The target is a bacterial protein with a cyclophilin TM1367-like domain. The site the binder covers is built mostly from strands and loops, and it mixes aromatic and aliphatic side chains with several acidic ones.

Target sequence: MKRKVKIEGESFYLEFEVEFFDNPTAKKILEKLPIESIVNLWGEEIYFDTGITCPSFNSTLDVEIKDFAYWPQGKCLCIFFGPTPLSNTQKPVPASEVVIVGKVNIESFGLKKVKSGYKIKIE

The starting design is a helical minibinder of 76 residues: SEERSRERIKKLLSQKSKEQLDEIFRQLLEEYRAAGGKYSSAIKRRIRYNYDLLQEDYGEDEELKDLLEDMEEVLQ

Folding the sequences together gives this model.
């Protein structure tokens, strides 16, 4: 299931795709599309509040660049595109367990200009 | 499991110096303040999660006392 992701800010526009996996958490998120929210950053992690409660089966700390994930305690969706403040390498280290719900098709370089406060939409 | 993952995160935190922990989480507090209530709920939940973990291992720590108090103040 491919969907569009759009990020907009002052003189900034970015559009890419997410491929949702076939799992209960991803299915719940797909049911709630379109989602609109505001970007937060934590190192090279985009995270944003959705207010959506999802199943949290098979949560993990093992994430990779391009992972699209759900953070249950924050009710956030997350995009990992590089190291976070907890990382010791270029591998992202999440702040808490997440459920991997998909992959994005954009390279990390494309996300480096994204700033906190930008609008994000998934449809 | 959640218990195993909490222990993994606490181990990662313990591998940071106290100066690094202070820097990491003060940056998170600054992001919360800068959001001005407009997009701060996700940040606050991240502060809450990390405060609870830090309190378990550093709640009596003199070097992180001011950080933990500032995090607690946000969480009121």
């Amino acid at each position: 299931m491919k969907r569009k992701v759009k990020i907009e800010g002052e003189s900034f526009y970015l559009e890419f795709e997410v491929e949702f996996f076939d799992n209960p958490t991803a299915k719940k998120i797909l049911e709630k599309l379109p989602i609109e929210s505001i970007v937060n950053l934590w190192g090279e992690e985009i995270y944003f509040d959705t207010g959506i409660t999802c199943p949290s089966f098979n949560s993990t700390l093992d994430v990779e660049i391009k992972d699209f994930a759900y953070w249950p305690q924050g009710k956030c969706l997350c995009i990992f595109f590089g190291p976070t403040p907890l990382s010791n390498t270029q591998k992202p280290v999440p702040a808490s367990e997440v459920v991997i719900v998909g992959k994005v098709n954009i390279e990390s370089f494309g996300l480096k200009k994204v700033k906190s406060g930008y609008k994000i939409k998934i449809e | 499991s959640e218990e195993r993952s909490r222990e993994r995160i606490k181990k990662l935190l313990s591998q940071k110096s106290k100066e690094q922990l202070d820097e990491i989480f003060r940056q998170l507090l600054e992001e919360y303040r800068a959001a001005g209530g407009k997009y701060s709920s996700a940040i606050k939940r991240r502060i809450r999660y990390n405060y609870d973990l830090l309190q378990e291992d550093y709640g009596e720590d003199e070097e992180l006392k001011d950080l933990l108090e500032d995090m607690e103040e946000v969480l009121q």

All structures and binding effects here are model predictions, and experiments could show something different. Each round mutates the parent sequence, meaning the best design so far, and is compared with it. Mutated positions always belong to the binder.

## Round 1: S5N+L53V

Ser5, in helix 1, lies against target Leu61 and Glu97 and hydrogen bonds to the latter, while Leu53 in helix 3 has no lasting contact. Predicted binding is stronger, and both mutations enter the parent sequence.

Asn5 stays against target Glu97 but hydrogen bonds to target Ser59, and Val53 remains off the interface. Binder Ser41 and Tyr49 gain hydrogen bonds to target Asp49 and Glu97, respectively. This richer polar network may explain the gain, though neither mutation is tested alone.

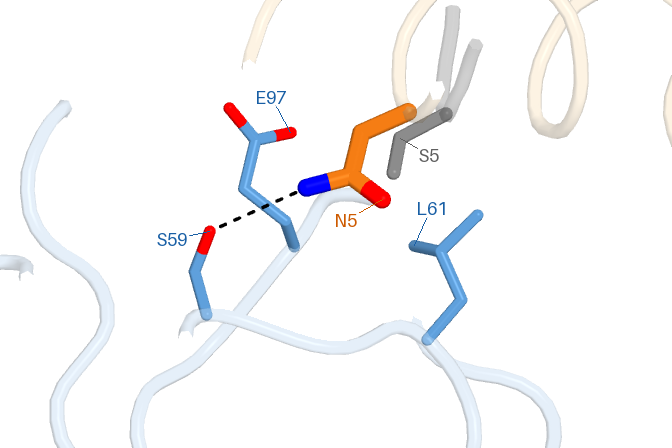
S5N beside target Ser59, Leu61 and Glu97, with the old side chain gray, the new one orange and target residues blue. Dashes in these pictures mark polar contacts in a single prediction; the text goes by what most predictions agree on, which may be fewer bonds.

## Round 2: L13F+I43M

Leu13 in helix 1 rests on target Leu86, and Ile43 in helix 3 on target Asn40. The variant is inferior by the score and is dropped.

Both replacements keep the same partners, although binder Ser41 loses its hydrogen bond. A poorer steric fit is possible, but the contacts offer no clear explanation.

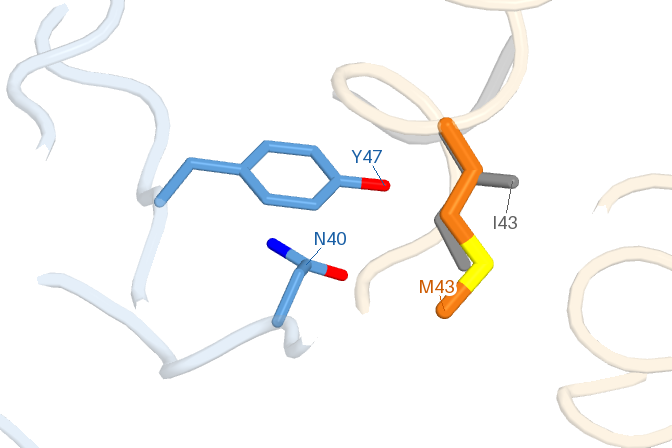
I43M near target Asn40 and Tyr47.

## Round 3: L12M+R45V+R46Y

Leu12 touches target Val93. In helix 3, Arg45 forms a salt bridge with target Asp49 and a hydrogen bond to the backbone of target Gly74. Arg46 lies against target Trp42, Tyr47, Trp71 and Ala95 and pairs with target Glu45. Predicted binding is much weaker.

Met12 keeps its contact. Val45 only packs, against target Trp71, Gln73 and Gly74, while Tyr46 retains the aromatic neighbors and hydrogen bonds to target Glu45. Both salt bridges are gone, which probably costs more than the packing can repay.

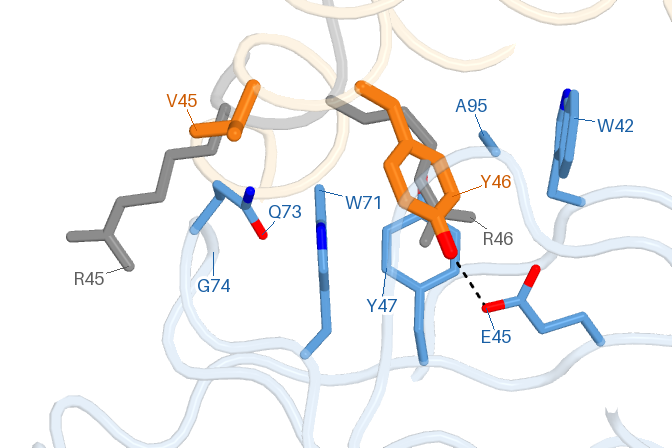
R45V and R46Y among target Trp42, Glu45, Tyr47, Trp71 and Gly74.

## Round 4: Y39F+Y49R

Tyr39, in the loop before helix 3, covers target Ile38, Ser116 and Gly117 and makes a backbone hydrogen bond with target Asn40. Tyr49 lies on target Gln73 and Ser96 and hydrogen bonds to target Glu97. This pair proves far inferior by the score.

Phe39 holds no stable contact, a surprising response to losing just a hydroxyl. Arg49 gains a salt bridge with target Glu97 but leaves Ser96. Either the released loop or the missing ring at 49 could be responsible.

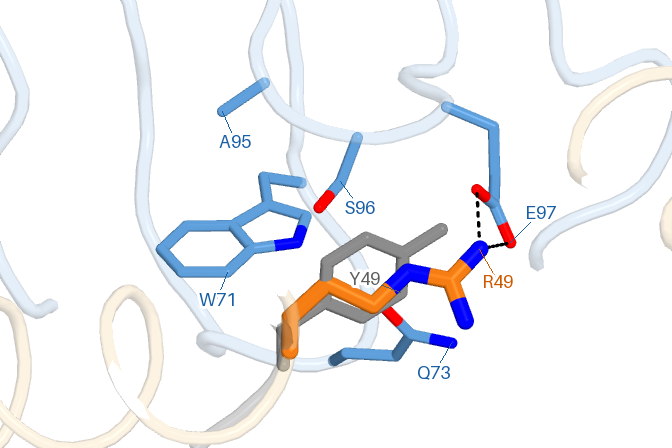
Y49R near target Gln73, Ser96 and Glu97.

## Round 5: E31A+I43M+R46E

Glu31 in helix 2 has no persistent partner, Ile43 touches target Asn40, and Arg46 occupies the aromatic patch beside target Glu45. Predicted binding is far weaker, and the binder can no longer be placed reliably.

That leaves no new contacts to read. Charge reversal at 46 is the likeliest cause, since it would put a carboxylate next to target Glu45, but the other mutations may contribute.

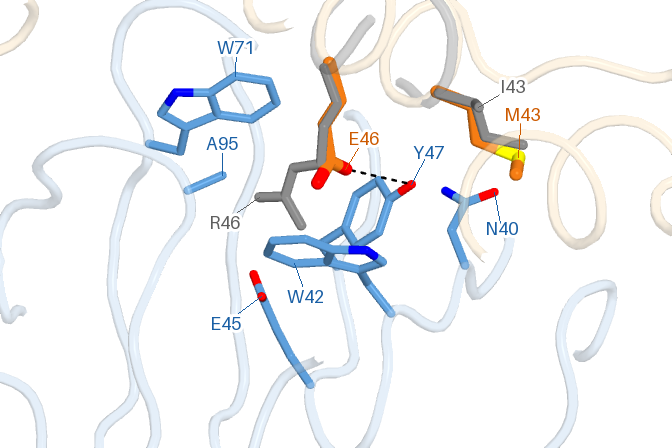
R46E and I43M with target Asn40, Trp42, Glu45, Tyr47 and Trp71.

## Round 6: E2D+R45V

Glu2 only grazes target Glu97, whereas Arg45 engages target Asp49 and Gly74. Predicted binding comes out weaker.

Asp2 is just as marginal, and polar contacts shift around helix 1 and the following loop. Val45 again packs on target Trp71, Gln73 and Gly74 without the salt bridge or backbone hydrogen bond. With Arg46 intact this time, the result suggests that the charged group at 45 matters in its own right.

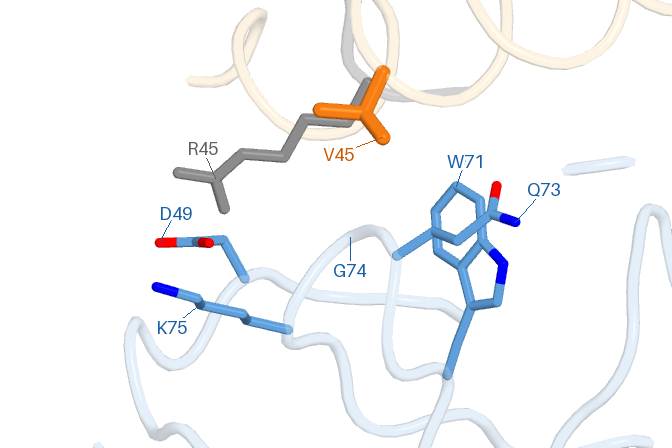
R45V near target Asp49, Trp71, Gln73 and Gly74.

## Round 7: R8N+K16H+Q27G

Arg8 in helix 1 touches target Leu61 and forms a salt bridge with target Asp62. Lys16, in the next loop, lies on target Leu86 and hydrogen bonds to its backbone and to target Asn88. Gln27 in helix 2 has no regular contact. The variant is superior by the score and becomes the parent sequence, with all three mutations.

Asn8 hydrogen bonds to target Glu97, while binder Tyr49 gives up its bond to that residue. His16 keeps both interactions with target Leu86 but not Asn88, and Gly27 has no partner. Shorter side chains may cost less entropy to order, but the contacts do not readily explain a gain that comes with a lost salt bridge.

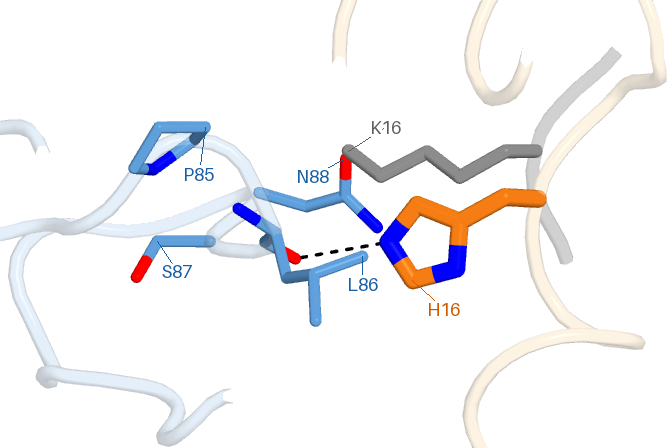
K16H beside target Pro85, Leu86, Ser87 and Asn88.

## Round 8: L29V+V74I

Neither Leu29 in helix 2 nor Val74 in helix 4 makes sustained contact with the target. Predicted binding is essentially unchanged, so the parent sequence stays.

The replacements also stay off the interface, and the fold presumably absorbs these conservative swaps.

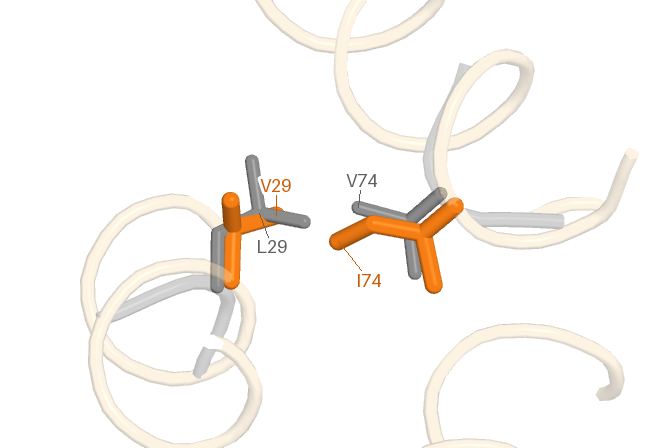
L29V and V74I, with no target residue close enough to draw.

## Round 9: E31D+R45K+Y49F

Glu31 now brushes target Ser116, Arg45 holds target Asp49 and Gly74, and Tyr49 lies on target Gln73 and Ser96. The score puts this variant about level with the parent sequence, which is retained.

Asp31 skims target Leu41 and Trp42. Lys45 reproduces the salt bridge and backbone hydrogen bond, and Phe49 keeps the ring's packing. The useful chemistry, a cation at 45 and a ring at 49, seems to be preserved.

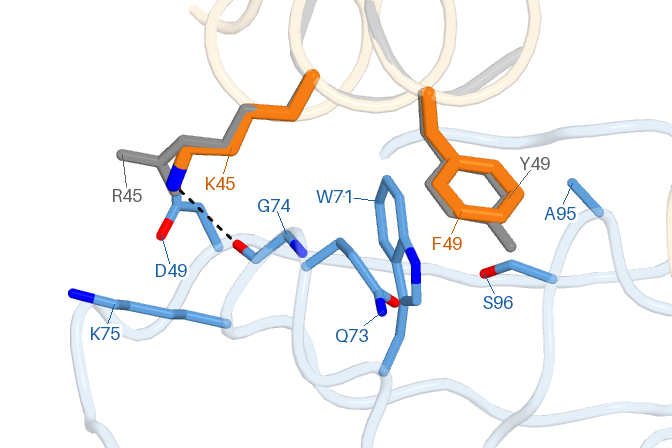
R45K and Y49F near target Asp49, Gln73, Gly74 and Ser96.

## Round 10: A42P+Y49F

Ala42, early in helix 3, touches target Tyr47, and Tyr49 rests on target Gln73 and Ser96. There is little change in predicted binding, and neither mutation is kept.

Phe49 packs as before. Pro42 extends its contacts to target Asn40, Asp49 and Cys76, while binder Ser41 loses its hydrogen bond. Proline is often tolerated near the start of a helix, and here the gain and loss may cancel.

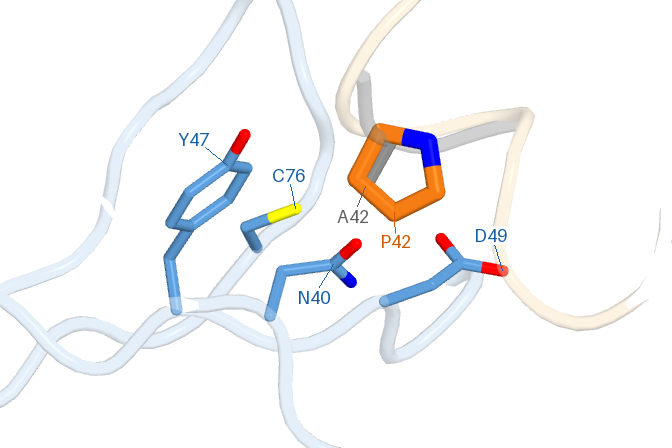
A42P among target Asn40, Tyr47, Asp49 and Cys76.

## Round 11: N5W+I24L+Y39W

Asn5 hydrogen bonds to target Ser59 and touches Glu97, Ile24 in helix 2 lies on target Pro85 and Leu86, and Tyr39 covers target Ile38, Ser116 and Gly117. Predicted binding is much weaker, with no dependable model of the complex.

Three separate contact points change together, so the cause is uncertain. Either tryptophan may be too bulky, although this is also the second large loss in which Tyr39 is replaced.

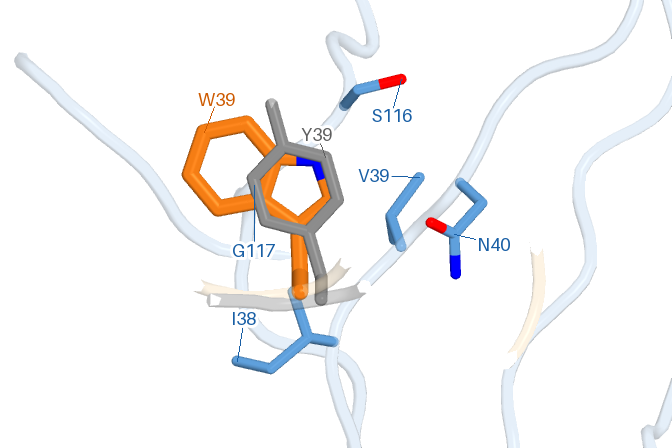
Y39W near target Ile38, Asn40, Ser116 and Gly117.

## Round 12: L28F+I43Y

Leu28 in helix 2 lightly touches target Trp42 and Tyr47, and Ile43 is at the margin of target Asn40 and Tyr47. By the score, the variant is markedly inferior.

Phe28 settles against target Trp42, while Tyr43 remains marginal. Binder Tyr39 loses target Ser116, and binder Ser41 loses its hydrogen bond. The added rings may crowd the junction of helices 2 and 3 and disturb the loop between them.

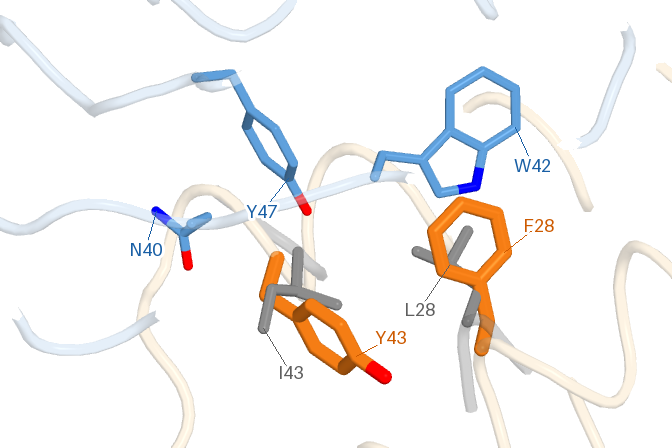
L28F and I43Y near target Asn40, Trp42 and Tyr47.

## Round 13: E31D+R45K

Glu31 makes only glancing contact with target Ser116, while Arg45 bonds to target Asp49 and the Gly74 backbone. Predicted binding hardly moves, and the parent sequence stands.

Asp31 stays peripheral, and Lys45 keeps both polar interactions while also touching target Trp71. Since round 9 differs only by Y49F, the hydroxyl at 49 appears dispensable.

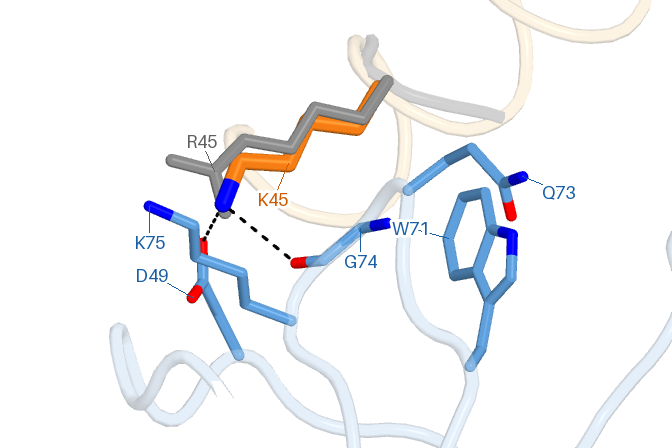
R45K beside target Asp49, Trp71 and Gly74.

## Round 14: A42P+E63V

Ala42 sits on target Tyr47, and Glu63, in a loop, has no lasting target contact. The variant is comparable by the score and is not adopted.

Val63 stays off the interface. Pro42 again broadens its packing while the Ser41 hydrogen bond to target Asp49 disappears, so that bond seems unlikely to explain the earlier losses by itself.

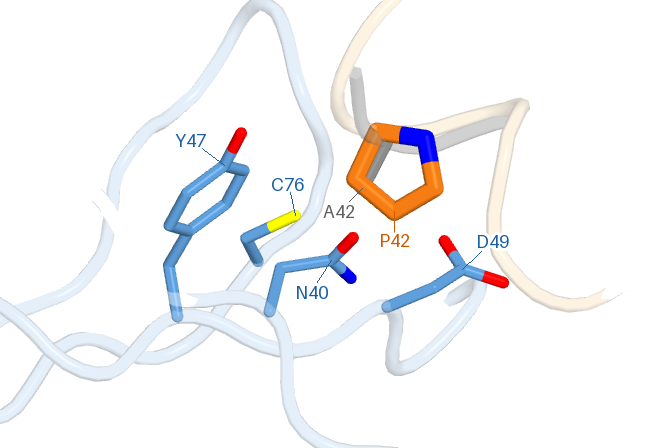
A42P with target Asn40, Tyr47, Asp49 and Cys76.

## Round 15: L12V+Y49F

Leu12 contacts target Leu61 and Val93, and Tyr49 contacts target Gln73 and Ser96. Predicted binding is about the same, leaving the parent sequence in place.

Phe49 keeps its partners, while Val12 switches to target Leu86 and binder Ile9 picks up target Leu61 and Ala95. Helix 1 appears able to redistribute its nonpolar contacts.

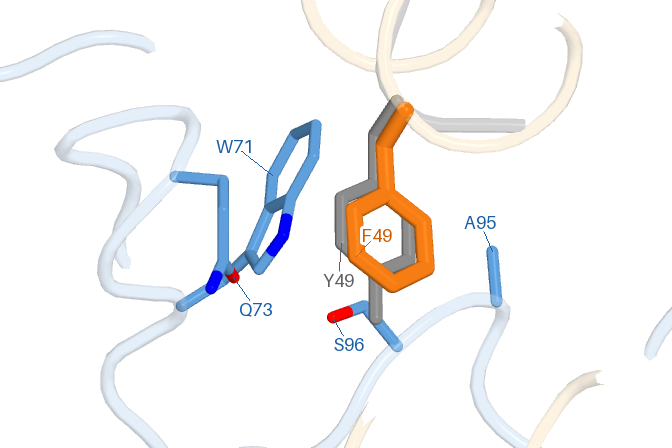
Y49F near target Trp71, Gln73, Ala95 and Ser96.

## Round 16: H16V+R45K

His16 lies on target Leu86 and hydrogen bonds to its backbone, and Arg45 pairs with target Asp49. The score barely separates this variant from the parent sequence, which carries on.

Lys45 once more stands in for arginine. Val16 scarcely reaches target Leu86 and cannot make the side-chain hydrogen bond, which suggests that histidine is not essential here.

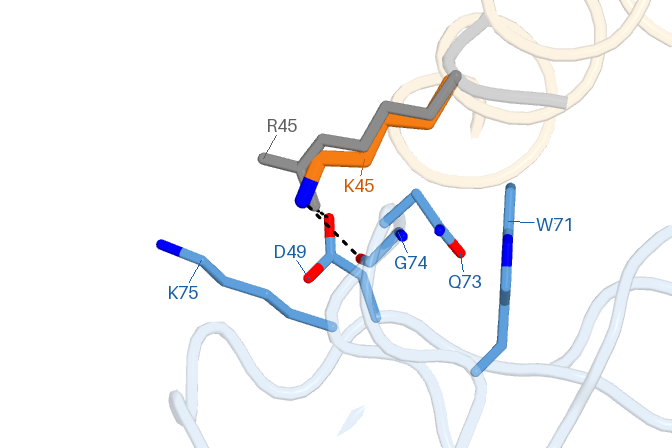
R45K among target Asp49, Trp71, Gln73 and Gly74.

## Round 17: I9Q+R46L

Ile9 in helix 1 skims target Leu61, Pro94, Ala95 and Ser96, and Arg46 lies in the aromatic patch, paired with target Glu45. Predicted binding is weaker, and the variant is set aside.

Gln9 gains a hydrogen bond to the backbone of target Ala95. Leu46 keeps target Trp42, Trp71 and Ala95 but loses Tyr47 and the salt bridge. As with tyrosine and glutamate at 46, the missing positive charge is a plausible cause, though Gln9 may share in the loss.

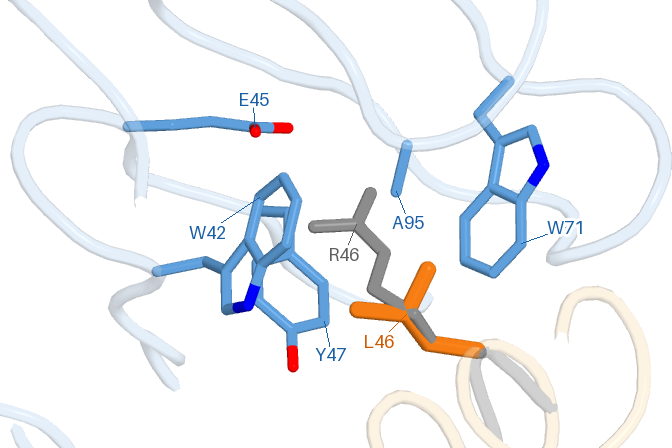
R46L near target Trp42, Glu45, Tyr47, Trp71 and Ala95.

## What the predictions favor

The best design comes from round 7 and carries S5N+R8N+K16H+Q27G+L53V. Its predicted binding is much stronger than that of the starting design, and its interface is modelled with confidence.

Final sequence: SEERNRENIKKLLSQHSKEQLDEIFRGLLEEYRAAGGKYSSAIKRRIRYNYDVLQEDYGEDEELKDLLEDMEEVLQ

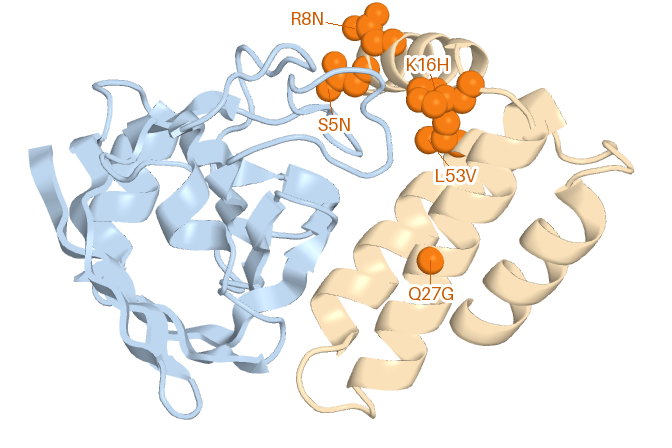
The final complex, with the target pale blue, the binder pale orange and side chains that differ from the start as orange spheres.

The predictions favor an interface centered on positive charges in binder helix 3. Arginine at 46 suits the target's Trp42, Tyr47 and Trp71 patch because it can pack there while pairing with target Glu45. Position 45 takes arginine or lysine to reach target Asp49 and the Gly74 backbone. Tyrosine at 39 is favored over target Ile38, Ser116 and Gly117, and either tyrosine or phenylalanine at 49 over target Gln73 and Ser96.

Elsewhere, the best design offers asparagines at 5 and 8 to target Ser59 and Glu97, and aliphatic residues at 12, 13 and 24 to target Leu61, Val93, Leu86 and Pro85. Binder positions 16 and 42 allow some variation.

The changes to avoid are removing or reversing the charges at 45 and 46, replacing Tyr39, and putting bulky rings at 28 and 43 together. Since every round combines mutations, these preferences remain inferences, best supported at 45 and 46.